User: How can a small binder grip a site that combines greasy side chains and a strand's backbone hydrogen-bonding groups with charges of both signs? The target is a Uma2 family endonuclease from Nocardia.

Target sequence: MTVVHWPDHLLTLDDWIALPEDNSRHYELAEGVLVVCPRPILRHQAAIVRLGAQLESQLPPAWATVSEAELVVDPSPPATVRVPDIMVVHSSAVERNLPRVTPDDVLLAVEIISPGTKRTDRRTKFDEYAEVGIEYYWIVDLDDPVSLSAYRLIAGEYEQVGERTGDTSMVLDGMSVALNLTGLVRGRE

Starting 64-residue minibinder: MTVKEKAERIARRYLDDGDKRPKIEYVDSSDGTLPHYSITYEDDDGSSDEFKIAFNNGAWFLIR

Computed backbone of the complex, before any changes:
């Protein structure tokens, strides 16, 4: 093997946008480094659909629920782009068919923990989303019992406003949203 | 910075204070496997974990 002086190519947002599509893998961009994310397994994918449906059915028309959409956390070189499992965004972002959203569009980001993502979801993204002003952040753990840790941005920091299991409710933008957390993994009974 | 120093800097941004005993090993295989740095460490729950850092086609990749 020959040691090569590789250039320091930390990607910009323009570089990210110009990447060819690769449907075989999911990527995020973390300060210019491409993060290869494993394709979610079926339990995780089903939980995304089920939680997304619970949110979409209860929130007013001004809010839209999307899954696996790009969030530009930091457009400045080197750029950071995350792909939260679920977001609740202003409906205008969907109506305008935006290819990606910025934090100003986002009411809620949700990460559903998978093996190897716990630290990123609980530490790195937690800090990133708070810094850019995303008002609500939920971390969902599908291990039995299914739990939701809910955070709200208060005075520039996330404060935990709940840890929920079972049939429960949360407040988003003054709206009470009923959640069936067991149903994320067990489906309709 | 050398390539190794860049890879170590990227690895440290991904590792946090709770990660113990990180080991960084350069891996280059004659079988055509992409050269990379393998980072192993103890997670904050005590389990062993690994990620890889490679430079390919002008971009840095972090692979789990």

Expert: All structures and outcomes here are computed rather than measured, so every verdict on binding is a prediction. At the start, binder Trp60 and Leu62, in strand 4, pair backbone to backbone with target Leu34 and Val36, surrounded by hydrophobic packing. Salt bridges join binder Arg13 to target Glu31, and binder Asp16 to target Arg119 and Arg123. Each round makes swaps in the template, the best design so far.

User: Do R13Y, L62E and R64L together reduce binding?

Expert: Yes, they sharply reduce predicted binding. In the template, binder Arg13 in helix 1 pairs with target Glu31, Leu62 rests against target Val35, and the terminal Arg64 only grazes the target. The variant has no reliable bound position. A carboxylate beside a valine may be costly, but this round cannot separate the swaps.

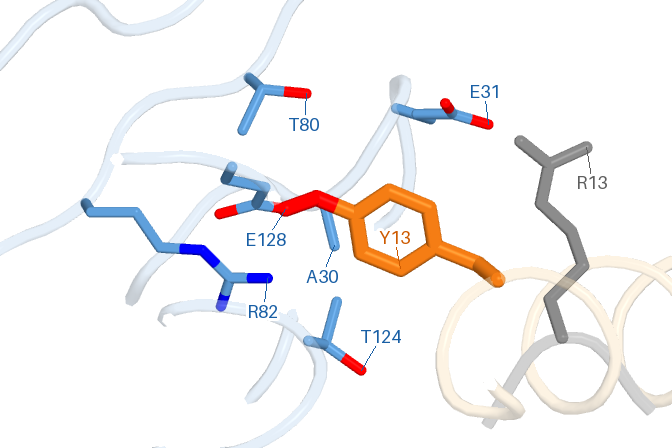
R13Y is shown with the old side chain gray, the new one orange and target residues, including Glu31 and Arg82, blue. Each close-up shows one of several predicted models, with close polar atoms joined by dashes; the text follows the consensus of the predictions, so the two can differ.

User: Is F55E an improvement on the template?

Expert: No, it is a large predicted step backward. Binder Phe55, in strand 3, lies against target Trp6, Pro7 and His9. No trustworthy complex emerges with glutamate, probably because a charged group is a poor substitute for an aromatic face among those rings.

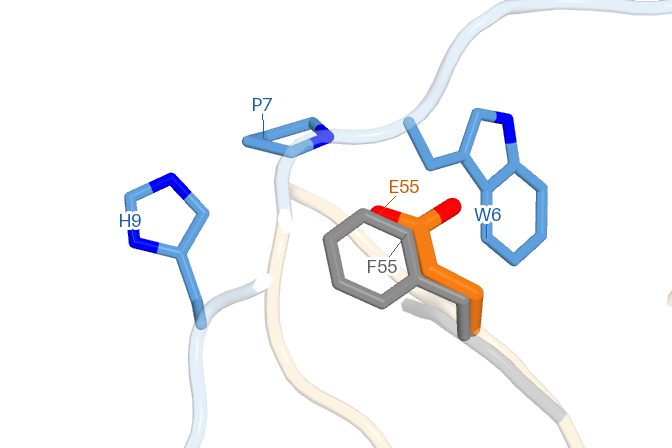
F55E is laid onto the earlier design's pose beside target Trp6, Pro7 and His9.

User: Following R64L alone, how does the binder compare?

Expert: It is predicted to bind better and becomes the template. Binder Arg64 only brushes target Val36, Gly116, Thr117 and Thr120. Leucine settles against target Val35 and Pro38 and adds a backbone hydrogen bond with Val36, so hydrophobic packing seems to help extend the strand pairing. The first round's loss therefore probably involves R13Y, L62E or both.

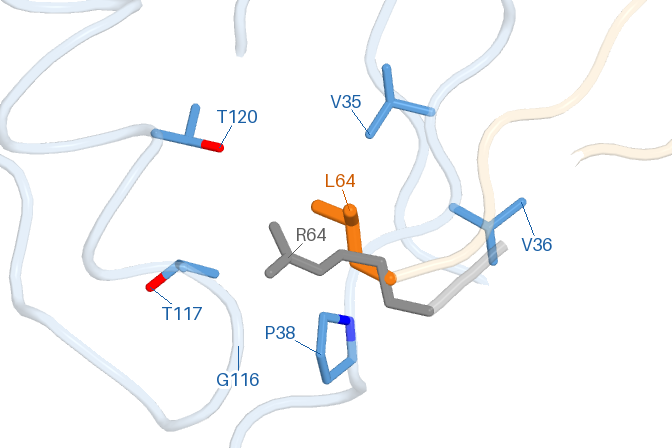
R64L is shown with target Val35, Val36, Pro38 and Thr120.

User: Any binding benefit from D43N?

Expert: No predicted benefit and no harm, so the template stays. Binder Asp43, in strand 2, has no lasting target contact, and asparagine only skims target Arg119. Binder Tyr14 gains a backbone hydrogen bond to that arginine, without a clear payoff.

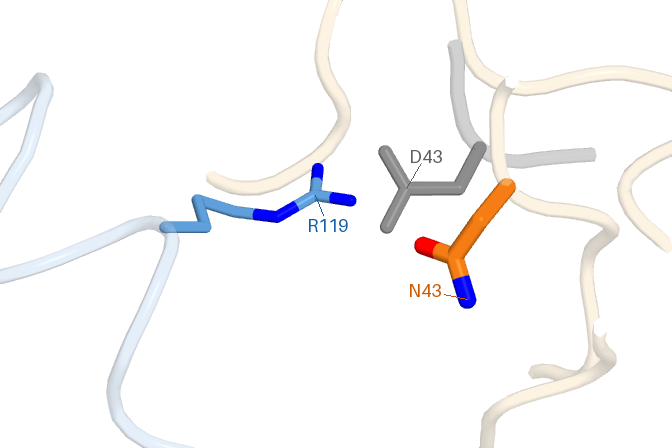
D43N is shown with target Arg119.

User: Does A59K reduce binding?

Expert: No, predicted binding holds, though the swap is not kept. Binder Ala59, in strand 4, lightly touches target Leu11 and Leu34. Lysine lies against target Leu19 and Leu34, presumably using its hydrocarbon stem, while binder Lys6 gains a salt bridge with target Asp8. The added contacts bring no evident advantage.

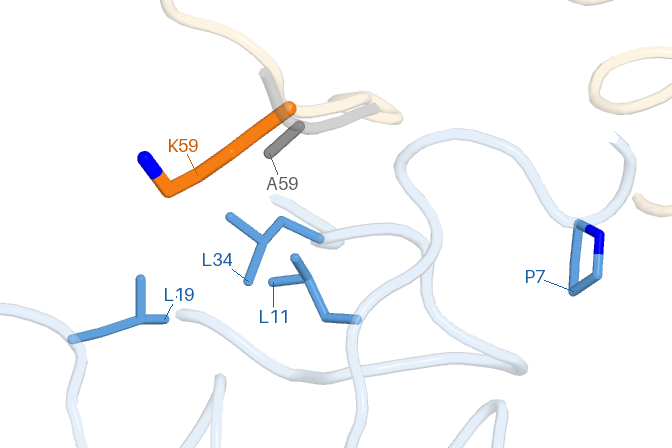
A59K is shown with target Leu11, Leu19 and Leu34.

User: Is F61H an improvement?

Expert: No, it is predicted to be roughly equal, and the template stands. Binder Phe61, in strand 4, contacts target Tyr27 and Leu34, whereas histidine contacts Leu34 and Val36. A more polar ring appears acceptable while it still covers target Leu34.

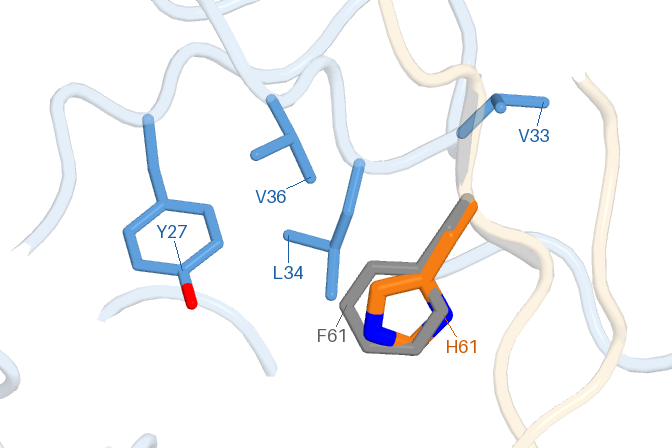
F61H is shown with target Tyr27, Leu34 and Val36.

User: Following I63Y, how does the binder compare?

Expert: It is expected to bind comparably, so isoleucine stays. Either side chain at this strand 4 position leans on target Val36, suggesting the extra bulk adds little. Binder Tyr41 loses its packing against target Arg119, as does binder Phe61 against target Tyr27, with no clear net cost.

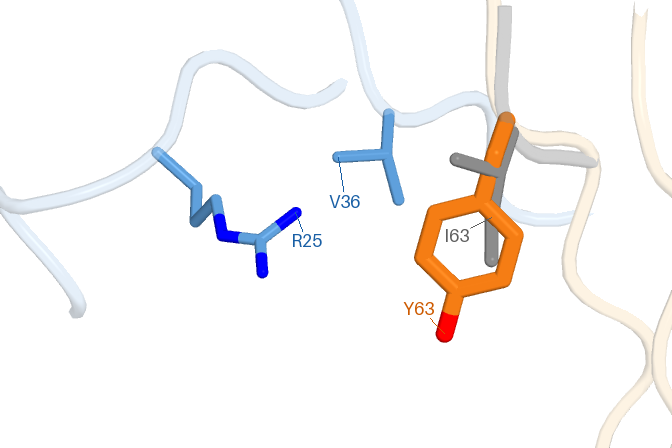
I63Y is shown with target Arg25 and Val36.

User: Any benefit from D28P?

Expert: Neither benefit nor harm is predicted, and the swap is set aside. This binder loop position makes no persistent target contact with either residue. Proline restricts the backbone, which the loop apparently tolerates.

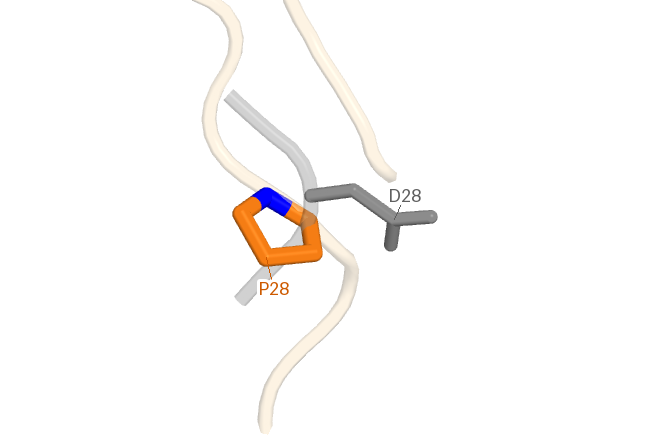
D28P is shown with no target residue close enough to draw.

User: Do Y14N, Y41F and L64V together reduce binding?

Expert: Yes, predicted binding falls steeply. In the template, binder Tyr14 in helix 1 and Tyr41 in strand 2 press against target Arg119, with Tyr41 also hydrogen-bonding to it, and binder Leu64 covers target Val35 and Pro38. The variant cannot be placed with confidence. It loses a ring, a hydroxyl and some hydrophobic reach, any of which could matter.

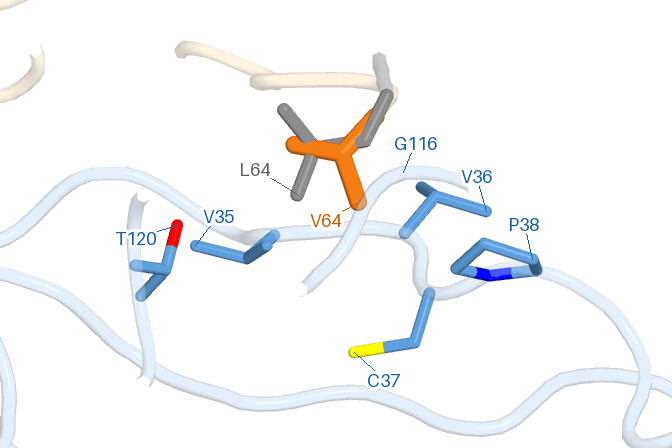
L64V is shown with target Val35, Val36 and Pro38.

User: Is L15F an improvement?

Expert: No, it is a major step backward in the prediction. Binder Leu15, in helix 1, scarcely reaches target Arg119. Phenylalanine makes fuller contact, but the binder shifts. Its Tyr14 gains a hydrogen bond to target Arg82, and its Asp17 engages target Arg119 and Arg123. Meanwhile, binder Asp16 and Asp19 lose salt bridges to target Arg123 and Arg119, respectively, and binder Phe61 leaves target Tyr27. The larger ring may force a poorer overall fit.

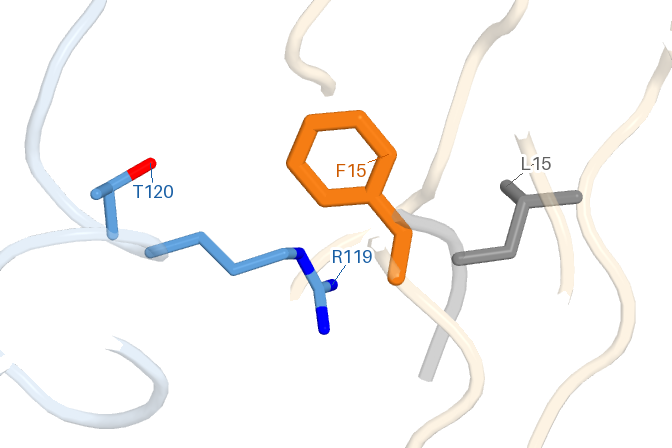
L15F is shown with target Arg119 and Thr120.

User: Following K20R, how does the binder compare?

Expert: It is predicted to bind far worse, with no dependable placement on the target. Binder Lys20 sits in a loop without a stable target contact, and arginine preserves its charge. The contacts do not explain this result.

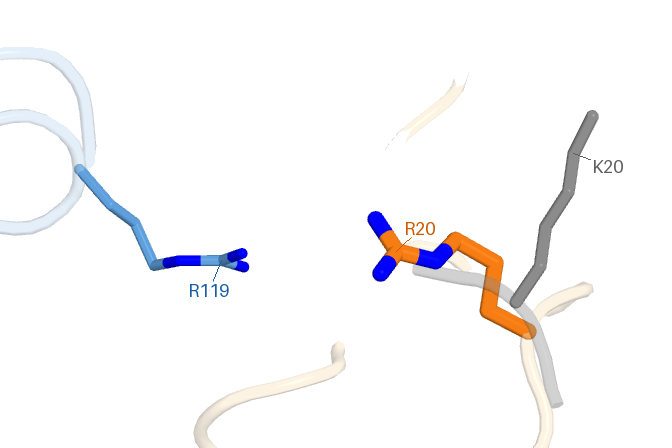
K20R is laid onto the earlier design's pose near target Arg119.

User: Any benefit from Y41Q?

Expert: None. It is a serious predicted liability. Binder Tyr41 offers target Arg119 both a hydrogen bond and a ring to lie against, while glutamine hardly reaches it. The binder moves, its Asp19 losing the salt bridge to target Arg119 and its Trp60 losing contact with target Val33. A polar group alone seems unable to replace tyrosine's reach and flat face.

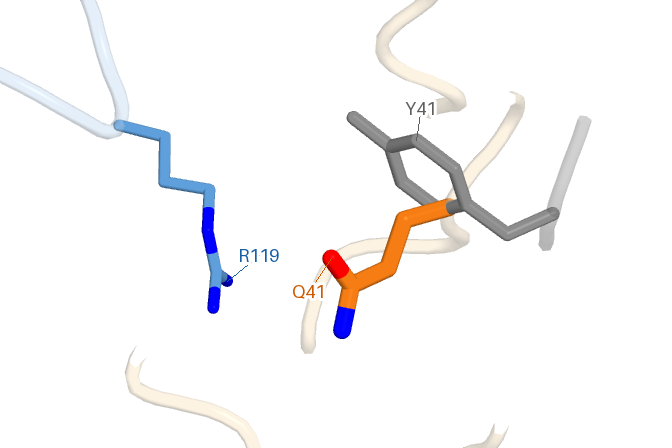
Y41Q is shown with target Arg119.

User: Does I10W reduce binding?

Expert: Yes, it greatly reduces predicted binding. Binder Ile10, in helix 1, sits against target Val33, and tryptophan yields no convincing bound arrangement. Both are hydrophobic, so size or shape is the likely problem. The template still carries only R64L.

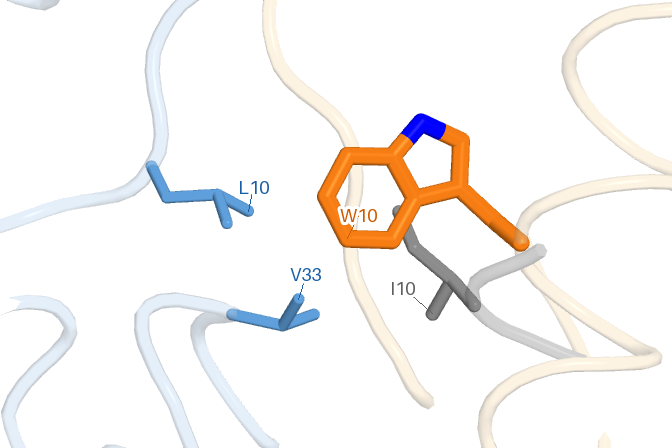
I10W is shown with target Leu10 and Val33.

User: Is K6M an improvement?

Expert: Yes, a predicted improvement, and it joins the template. Binder Lys6, in helix 1, makes only glancing contact with target Asp8, whereas methionine nestles against target Leu10. A flexible nonpolar chain plausibly gains more from that leucine than lysine gains from a loose approach to the acid.

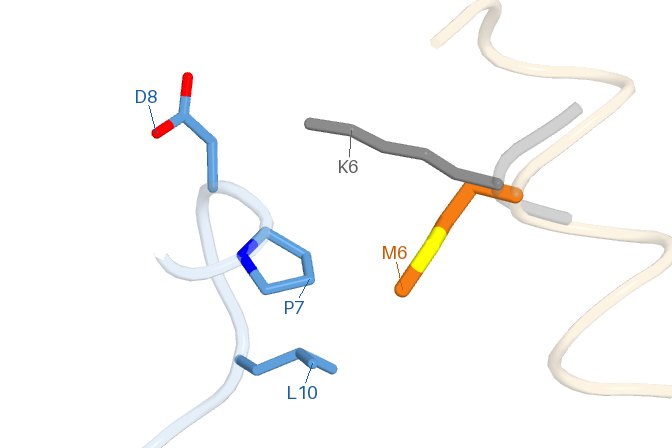
K6M is shown with target Pro7, Asp8 and Leu10.

User: Following D43Y, E50S and F61Y, how does the binder compare?

Expert: It is predicted to bind better, and all three swaps enter the template. Where binder Asp43 only brushes target Arg119, tyrosine lies against it and forms a hydrogen bond. Binder position 50, in strand 3, has no regular target contact either way, and binder Tyr61 keeps target Leu34 but loses Tyr27. Salt bridges from binder Asp16 and Asp44 to target Arg123 disappear, as does that from binder Asp19 to target Arg119. Binder Tyr43 is a plausible contributor, but no variant isolates it.

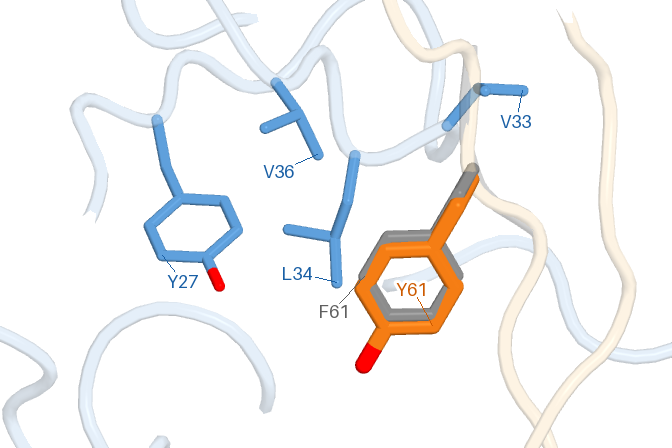
F61Y is shown with target Tyr27, Val33, Leu34 and Val36.

User: Which design is best overall?

Expert: The one carrying K6M, D43Y, E50S, F61Y and R64L. It is predicted to bind far better than the start, with a confidently modelled interface.

Final sequence: MTVKEMAERIARRYLDDGDKRPKIEYVDSSDGTLPHYSITYEYDDGSSDSFKIAFNNGAWYLIL

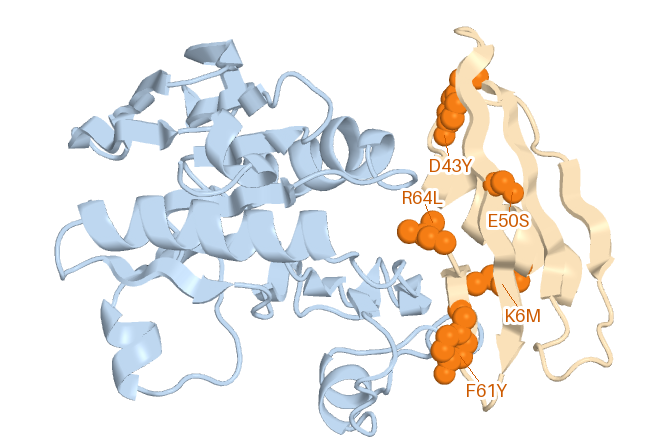
The final complex shows the target pale blue, the binder pale orange and side chains that differ from the start as orange spheres.

User: What does this target want from a binder?

Expert: The predictions favor strand pairing, with the backbones of binder Trp60, Leu62 and Leu64 bonded to target Leu34 and Val36. Around it they favor fitted nonpolar side chains: binder Leu64 on target Val35 and Pro38, Met6 on target Leu10, Ile10 on target Val33, and the rings of Phe55 and Trp60 on target His9. Binder positions 59, 61 and 63 tolerate the alternatives tried, all of which maintain packing.

At the target's helix, they favor a tyrosine that both packs against and hydrogen-bonds to Arg119, a role held by binder Tyr41 earlier and Tyr43 in the final design. Binder Tyr14 and the backbone of Asp16 add hydrogen bonds to target Thr120 and Arg123, respectively. Elsewhere, binder Arg13 retains its salt bridge with target Glu31.

In the binder, the predictions argue against glutamate at 55, glutamine at 41, bulky rings at 10 or 15 and, for unclear reasons, arginine at 20. They also disfavor the combinations containing R13Y with L62E, and Y14N with Y41F and L64V, though the blame within each remains unresolved.